# Shaping a nanobody against a Natrialba cupin

Our target is a cupin from Natrialba: MSYRKVNYEEVDQVSSAMHVLSDPLETEQVGVTVARCDPDWKSKPHDHTDNDHEEVYVLIEGEATVVVDDDPVAMEAGDALWIPPESTRQIRNGDTESAFVLVSAPSLRDDDGDGNGDSDGDGNGSGNGDWLLSGFAG

Our starting nanobody, numbered sequentially along its chain, is: DVQLQASGGGSVQAGGSLRLSCVASQNDFEDYSYGWYRQVPGSQRERVALIGNKKAEYAGSVEGRFTISRDNAKNSIYLQMNNLKPEDSAVYYCRASLVNIYWGQGTQVTVSS

The two are predicted to dock like this:
Amino acid sequence: MSYRKVNYEEVDQVSSAMHVLSDPLETEQVGVTVARCDPDWKSKPHDHTDNDHEEVYVLIEGEATVVVDDDPVAMEAGDALWIPPESTRQIRNGDTESAFVLVSAPSLRDDDGDGNGDSDGDGNGSGNGDWLLSGFAG
Amino acid sequence: DVQLQASGGGSVQAGGSLRLSCVASQNDFEDYSYGWYRQVPGSQRERVALIGNKKAEYAGSVEGRFTISRDNAKNSIYLQMNNLKPEDSAVYYCRASLVNIYWGQGTQVTVSS
């Protein structure tokens, strides 16, 4: 098997909007989800501090606001927003339907990734992200 | 973030049954998609069963023998495995996903002929 293909409309939704593509695609590290957002829909605010994942939100249809650490960021179709693991984020849809592609992956760099392992005072927090990235040369 | 604790593995003879359980630690349990995956040494993890809001999906090799279910009141996902075969022997992992992917620790299932 050299590839997998799925249409998000074939994937059952969760969270009232989310079609999780990573499941049928069987990805190991990359999370990919299509969110089709009804008018006035809001995601739950959350962060990813515990698993140290970065995210990119790409708005592909319509308009929406993404609130990052209480800062409202206006989005129109074509915009992409990078969100670090520690930031709280929430999608706030407007009065028309919108659609996002949401992408996540483990961060390649943490606080002890600058080439000096001796200065790491807390090794436990970076262990999960490091083992997930050991297969990438990039 | 989601922390997952899998249990229920063990040894059983072919034709027997086991039920795996996975308890999620978060209070927003119902917002996630869940699945069971399995891995034998030297192979990649393979999908066994998935469950979203309404619909379950199964790998062809287990369809008709395995049933995935979720209990939102107990923050738990289950895999009922019936008519087990030696080729079902593997480490089984539960997984939660929304945008990020979260893995539980594995539980060993061994089916002897």
């Amino acid at each position: 098997m050299s590839y997998r293909k799925v249409n998000y409309e074939e994937v059952d939704q969760v969270s009232s909007a989310m079609h999780v593509l990573s499941d049928p695609l069987e990805t190991e590290q990359v999370g990919v989800t299509v969110a089709r957002c009804d008018p006035d829909w809001k995601s739950k605010p959350h962060d990813h501090t515990d698993n140290d994942h970065e995210e990119v939100y790409v708005l592909i249809e319509g308009e929406a606001t993404v609130v990052v650490d209480d800062d409202p960021v206006a989005m129109e179709a074509g915009d992409a927003l990078w969100i670090p693991p520690e930031s709280t984020r929430q999608i706030r849809n407007g009065d028309t339907e919108s659609a996002f592609v949401l992408v996540s992956a483990p961060s390649l760099r943490d606080d002890d990734g600058d080439g000096n392992g001796d200065s790491d005072g807390d090794g436990n927090g970076s262990g999960n992200g490091d083992w997930l990235l050991s297969g990438f040369a990039g | 973030d989601v922390q997952l604790q899998a249990s229920g593995g063990g040894s059983v003879q072919a034709g027997g049954s086991l039920r795996l359980s996975c308890v999620a630690s978060q209070n927003d349990f119902e917002d996630y998609s869940y699945g069971w995956y399995r891995q034998v040494p030297g192979s990649q993890r393979e999908r066994v069963a998935l469950i979203g809001n309404k619909k379950a999906e199964y790998a062809g090799s287990v369809e008709g023998r395995f049933t995935i279910s979720r209990d939102n009141a107990k923050n738990s996902i289950y895999l009922q495995m019936n008519n087990l075969k030696p080729e079902d022997s593997a480490v089984y992992y539960c997984r939660a996903s929304l945008v990020n992917i979260y893995w539980g620790q594995g539980t060993q299932v061994t089916v002897s002929s």

Every structure and outcome we discuss is computed, so statements about binding describe the quality of a predicted interface that no experiment has tested.

## 1. Asn53→Gly/Val99→Ile

We begin with Asn53→Gly in the binder's CDR2 and Val99→Ile in CDR3, and predicted binding is stronger than for the starting design. Position 53 hydrogen-bonds to the target's Asp12 through its backbone, which glycine can do too. Ile99 keeps valine's backbone bond to target Ser104 and its contact with Leu102, and now also reaches Tyr57. Elsewhere, binder Asp1 settles against target Asn51.

An extra methyl group plausibly fills the space better, although we cannot divide the credit between the changes. This variant becomes the reference, our best design so far.

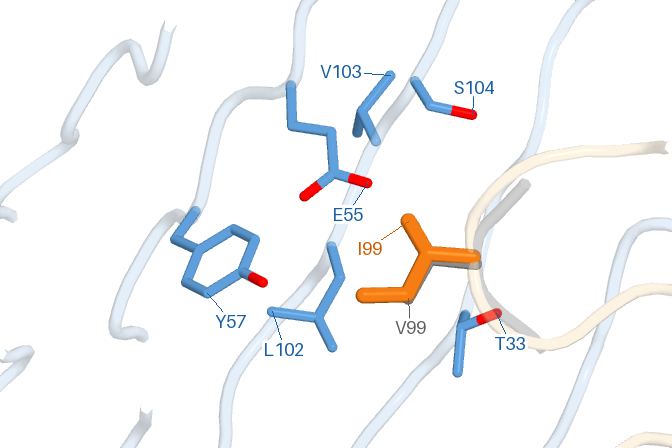
Val99→Ile, with the old side chain in gray, the new one in orange, and target residues including Tyr57, Leu102 and Ser104 in blue. Each close-up shows one of several predicted models, with close polar atoms joined by dashes; the discussion ignores those that don't recur across predictions.

## 2. Leu50→Val

Next comes Leu50→Val in CDR2, which is predicted to be harmless. Leucine rests against the target's Asp23 and Pro24, while the shorter valine reaches only Asp23. Meanwhile, the binder's framework Tyr37 gains a hydrogen bond to Asp23. Perhaps the loss and the gain cancel. We keep the reference.

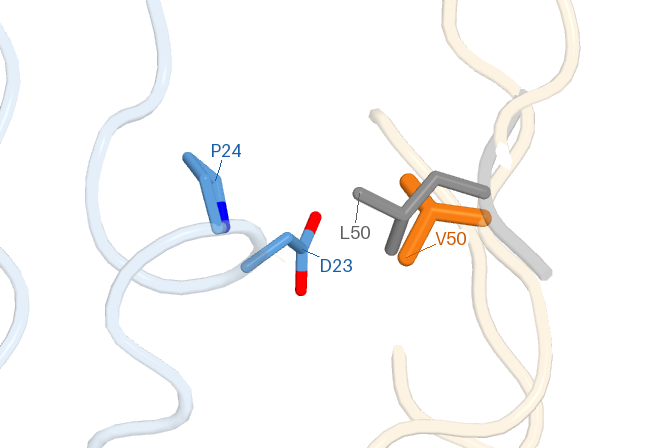
Leu50→Val beside target Asp23 and Pro24.

## 3. Ile99→Val/Ile101→Asn

With Ile99→Val/Ile101→Asn in CDR3, the variant comes out far behind in the prediction. In the reference, Ile99 lies against target Tyr57 and Leu102, and Ile101 against Ser22, Gln29 and Gly31. The variant cannot be placed reliably, so we have no new contacts to read.

Remember that the starting design docks with valine at 99. Suspicion therefore leans toward Asn101, a polar amide replacing a hydrophobic contact, though it is not tested alone. Both isoleucines stay.

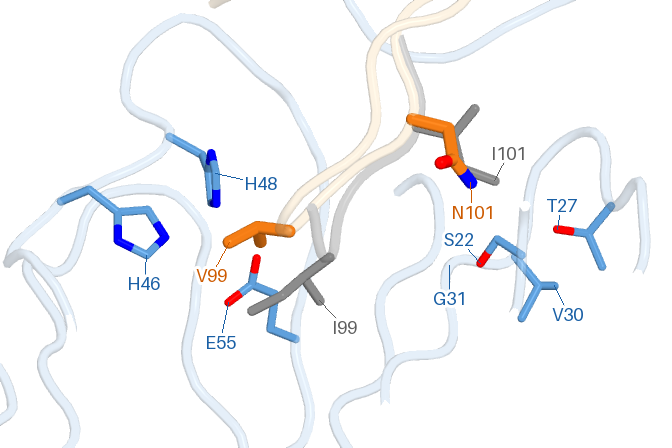
Ile99→Val/Ile101→Asn laid onto the reference pose, with target residues including Ser22, Gly31 and Glu55.

## 4. Gly52→Leu/Gly53→Arg/Lys55→Ile

Back in CDR2, Gly52→Leu/Gly53→Arg/Lys55→Ile is predicted to impair binding severely. In the reference, Gly52 grazes the target's Asp12 and Val14, while the backbones of Gly53 and Lys55 hydrogen-bond to Asp12. After the changes, no convincing complex emerges.

Backbone bonds need a close approach, and swapping glycines for bulky residues could crowd or reshape the loop. We cannot single out a culprit, and we keep none of these changes.

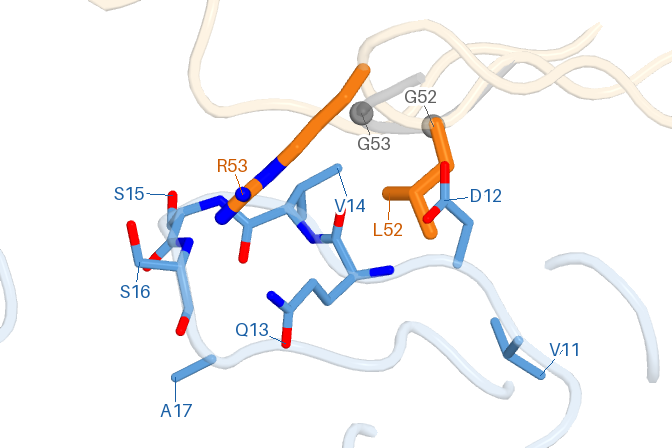
Gly52→Leu and Gly53→Arg overlaid on the reference pose, along target residues Val11 to Ala17.

## 5. Glu57→His

Now take Glu57→His, also in CDR2. The predicted effect is strongly negative. Glu57 only brushes the target's Glu10, and you might expect that removing one acid from beside another would cost nothing. Yet the histidine variant has no dependable placement. The contacts do not explain this result, and Glu57 stays.

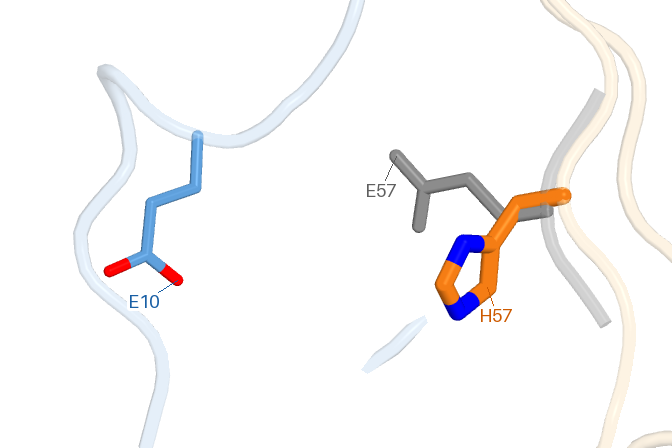
Glu57→His with target Glu10.

## 6. Arg95→Asn/Ser97→Arg

Arg95→Asn/Ser97→Arg moves an arginine along CDR3, and predicted binding is much weaker. Consider what Arg95 does in the reference: it forms a salt bridge with target Asp23 and hydrogen-bonds to the backbone of Ser22 and Thr27. Binder Ser97 also bonds to Asp23.

The variant finds no clear docking position. Asparagine lacks arginine's reach and charge, and an arginine at 97 probably cannot recreate that geometry, or may simply be too large. The reference stands.

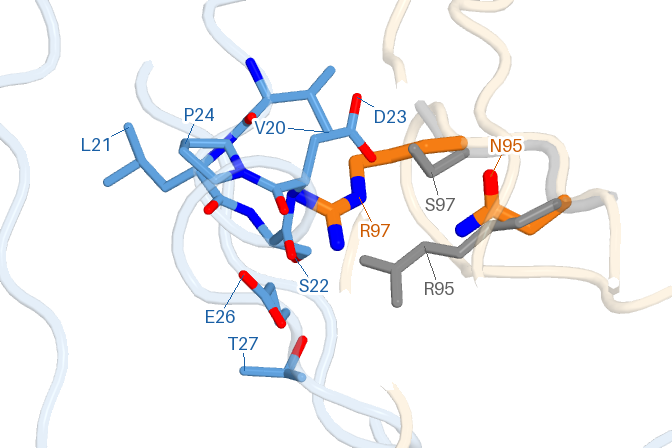
Arg95→Asn/Ser97→Arg placed on the reference pose, near target Ser22, Asp23 and Thr27.

## 7. Tyr32→Met

Turning to CDR1, Tyr32→Met leaves predicted binding about the same. Either side chain makes only glancing contact with the target's Val14, which suggests that little depends on this ring. Binder Asp28 gains a salt bridge to target Lys44, without an evident net benefit. We continue with tyrosine.

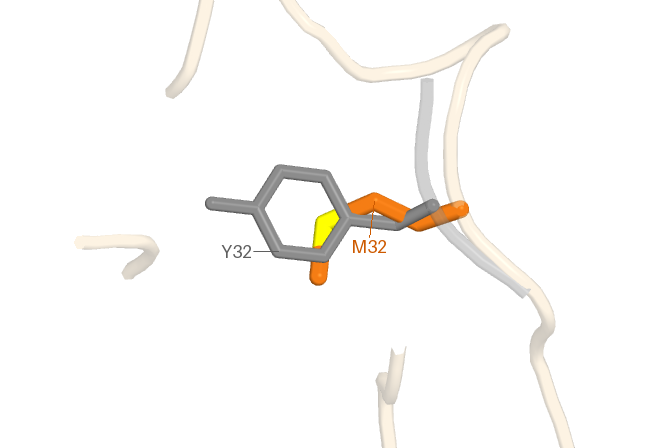
Tyr32→Met, with no target residue close enough to be drawn.

## 8. Leu50→Asn/Lys54→Asp/Ile101→Phe

This variant combines Leu50→Asn/Lys54→Asp in CDR2 with Ile101→Phe in CDR3, and it comes out ahead in the prediction. Phe101 gives up isoleucine's contact with target Ser22, but spreads along Glu28 to Gly31 and makes a backbone hydrogen bond to Asn51. Asn50 still touches target Asp23, though no longer Pro24. Asp54 keeps the backbone bond to target Asp12, despite bringing like charges together.

Elsewhere, binder Tyr37 bonds to target Asp23 and binder Lys55 to the backbone of target Glu10, while binder Asp1 loses its hydrogen bonds. The broad aromatic ring is an appealing explanation, but the gain belongs to the whole set. All three changes enter the reference.

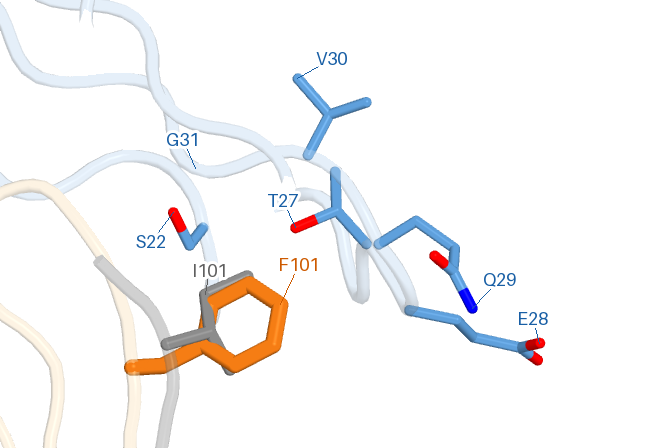
Ile101→Phe with target Ser22 and the stretch from Thr27 to Gly31.

## 9. Ser97→Asn/Asn100→Tyr/Tyr102→Arg

Ser97→Asn/Asn100→Tyr/Tyr102→Arg, all in CDR3, is predicted to be very harmful. In our current reference, Ser97 lightly touches target Val20 and Asp23. Asn100 hydrogen-bonds to target His48 and Asn51 and rests against His53, while Tyr102 bonds to His48 and leans on Asn51.

No trustworthy arrangement is found for the variant. A tyrosine at 100 may be too bulky beside those histidines, but either of the other changes could contribute. We discard the set.

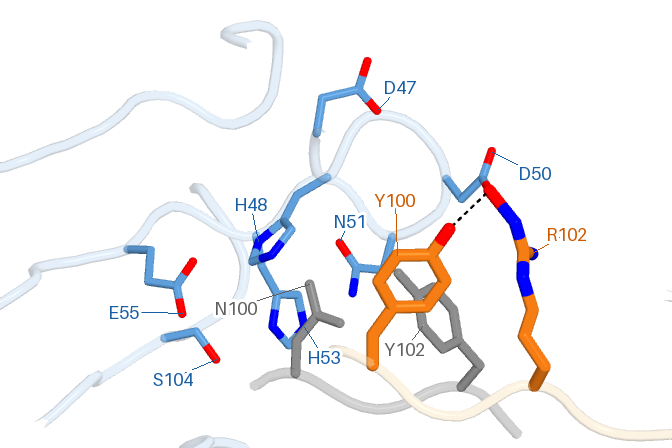
Asn100→Tyr and Tyr102→Arg with target residues including His48, Asn51 and His53.

## 10. Ser33→Pro

What about Ser33→Pro in CDR1? Predicted binding is far weaker. Serine sits against the target's Val20 and hydrogen-bonds to Asp23, whereas with proline the binder's position becomes uncertain. Proline removes both the hydroxyl and the backbone amide hydrogen, and it restricts the chain's shape, so the damage may go beyond a lost bond. We keep serine.

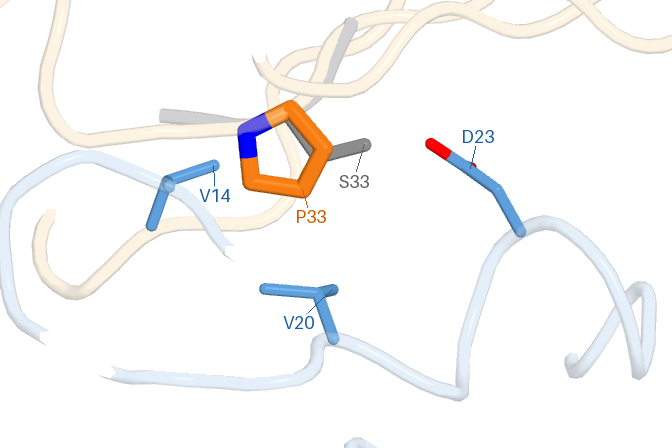
Ser33→Pro laid onto the reference pose, with target Val14, Val20 and Asp23.

## 11. Asp31→Thr/Ser97→Lys/Tyr102→Ser

Asp31→Thr in CDR1 joins Ser97→Lys/Tyr102→Ser in CDR3, and the predicted effect is large and negative. Again we have no reliable complex to inspect. Threonine cannot reproduce Asp31's salt bridge with target Lys44, and serine is probably too short to replace Tyr102 against target His48 and Asn51. Lysine at 97 might seem to suit the target's acidic Asp23, but it needs much more room than serine. Any of these could matter, and none goes forward.

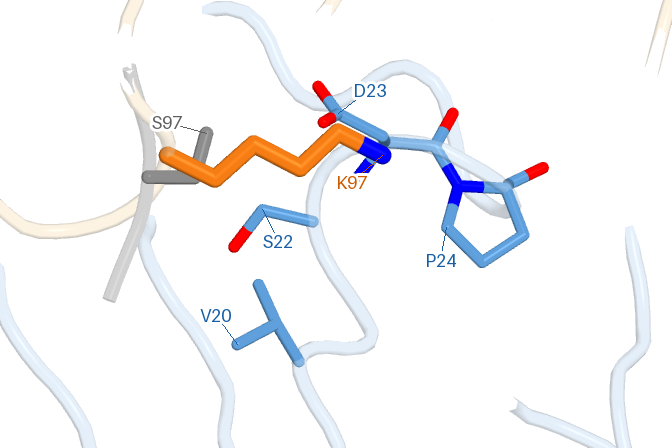
Ser97→Lys overlaid on the reference pose, near target Val20, Ser22, Asp23 and Pro24.

## 12. Gly35→Asn/Gly53→Ser/Ser97→Gly

With one change in each CDR, Gly35→Asn/Gly53→Ser/Ser97→Gly comes out far behind in the prediction. This time we can see the contacts. Asn35 hydrogen-bonds to target Asp23, which glycine hardly reached. Ser53 keeps the backbone bond to target Asp12 and adds bonds to Gln13. Gly97 loses serine's light touch on Asp23, and binder Phe101 gains contact with target Ser22.

But look further out. The binder's Tyr37, Lys55 and Ile99 lose their hydrogen bonds to target Asp23, Glu10 and Ser104, respectively. The new local bonds may come at the expense of the wider fit, so count what disappears as well as what appears. The reference is unchanged.

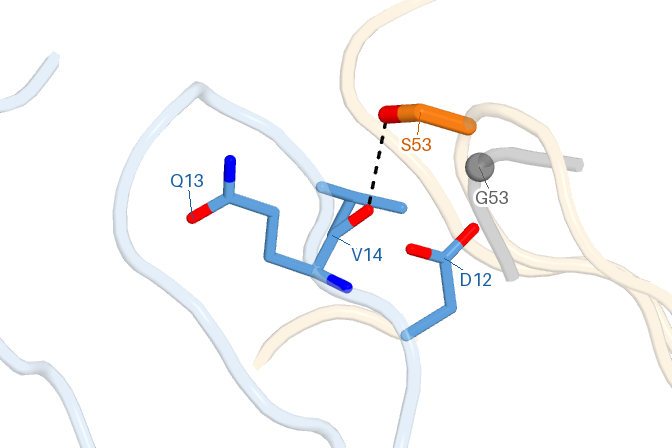
Gly53→Ser beside target Asp12, Gln13 and Val14.

## 13. Asn100→Gly

Asn100→Gly in CDR3 is predicted to improve binding. Asparagine's hydrogen bonds to target His48 and Asn51 go, and glycine merely skims Gly31, His53, Glu55 and Ser104. Binder Ser33 and Ile99 also lose their bonds to target Asp23 and Ser104, respectively.

In exchange, binder Asp31 gains a backbone bond to target Ser15, framework Arg47 meets target Asp23, and Phe101 reaches target Ser22. Because this change comes alone, we can credit it. A reasonable inference is that a small, flexible residue relieves crowding and lets the binder settle. This variant becomes the reference.

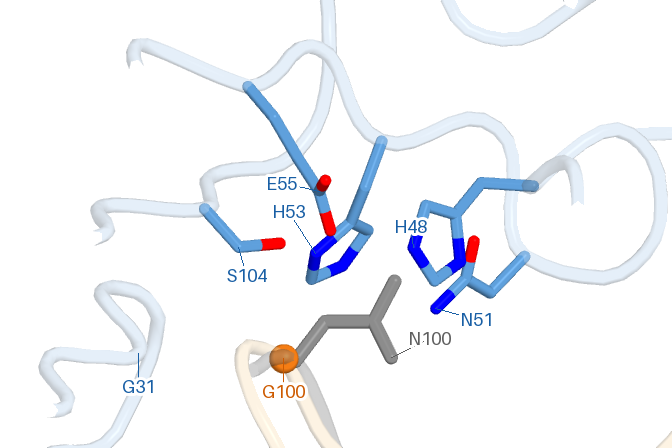
Asn100→Gly among target residues including His48, Asn51, His53 and Ser104.

## 14. Tyr102→His

Further along CDR3, Tyr102→His comes out level in the prediction. Histidine retains the contact with target Asn51, but loses tyrosine's hydrogen bond to His48 and its packing against Asp50. Those interactions seem dispensable, at least with another ring in place. Tyr102 remains.

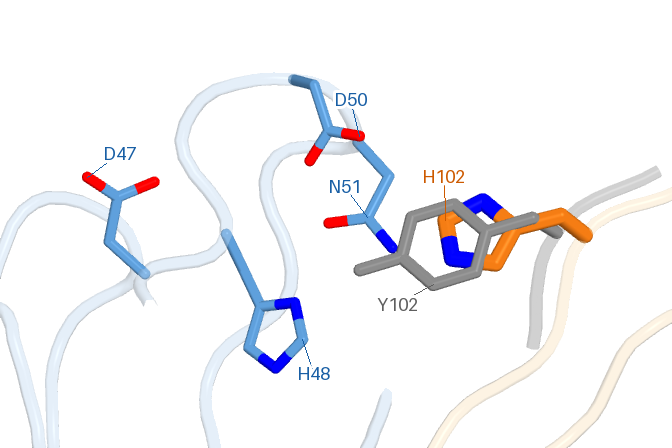
Tyr102→His with target Asp47, His48, Asp50 and Asn51.

## 15. Lys55→Gln

For Lys55→Gln in CDR2, the predicted effect is neutral. Glutamine loses the hydrogen bond to the backbone of target Glu10, but still lies against Asp12 and bonds to it through its own backbone. The positive charge thus appears unnecessary, even beside acidic residues. We retain the reference.

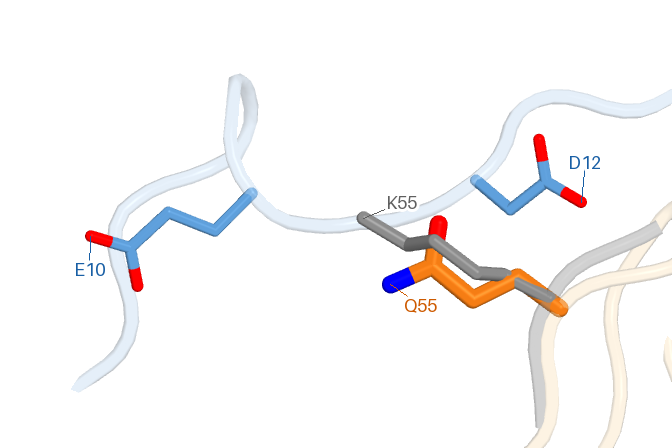
Lys55→Gln beside target Glu10 and Asp12.

## What the target wants from a binder

Our best design is variant 13, carrying Leu50→Asn/Asn53→Gly/Lys54→Asp/Val99→Ile/Asn100→Gly/Ile101→Phe. Its interface is confidently modelled, and its predicted binding is much stronger than that of the starting design.

Here is its sequence: DVQLQASGGGSVQAGGSLRLSCVASQNDFEDYSYGWYRQVPGSQRERVANIGGDKAEYAGSVEGRFTISRDNAKNSIYLQMNNLKPEDSAVYYCRASLIGFYWGQGTQVTVSS

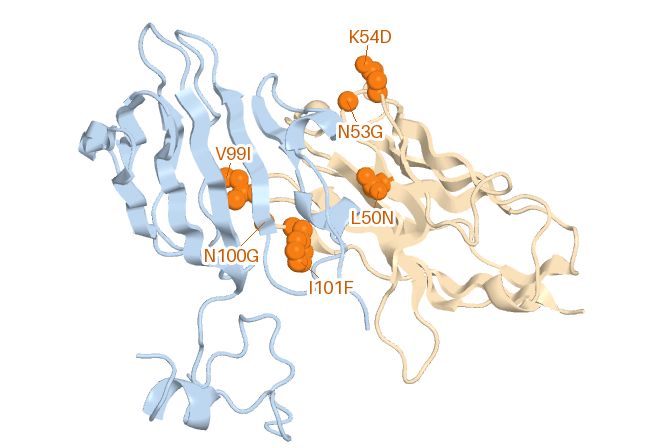
The whole final complex, with the target in pale blue, the binder in pale orange, and side chains that differ from the start as orange spheres.

So what should you take away? The predictions favor a CDR3 with hydrophobic side chains around a glycine at 100. Leu98 covers target Met18, Ile99 meets target Tyr57 and Leu102, and Phe101 lies against target Ser22, Glu28, Gln29 and Gly31. Among the retained changes, only the glycine's benefit is shown in isolation.

They also favor keeping polar partners for the target's charges: binder Arg95 and Tyr37 at Asp23, Arg47 at Glu26, Gln44 at Glu28, and Asp31 at Lys44. Target Asp12 is held mainly by the backbone of binder residues 53 to 55, where loop shape seems to matter more than charge. Positions 32, 50, 55 and 102 allow some substitution.

Finally, the predictions argue against proline at 33 and histidine at 57. More tentatively, because these changes come in groups, they disfavor bulk at 52, 53 and 100, a small polar residue at 101, and replacing Arg95 or Ser97. On this target, they reward the fit of the whole interface over any one added hydrogen bond.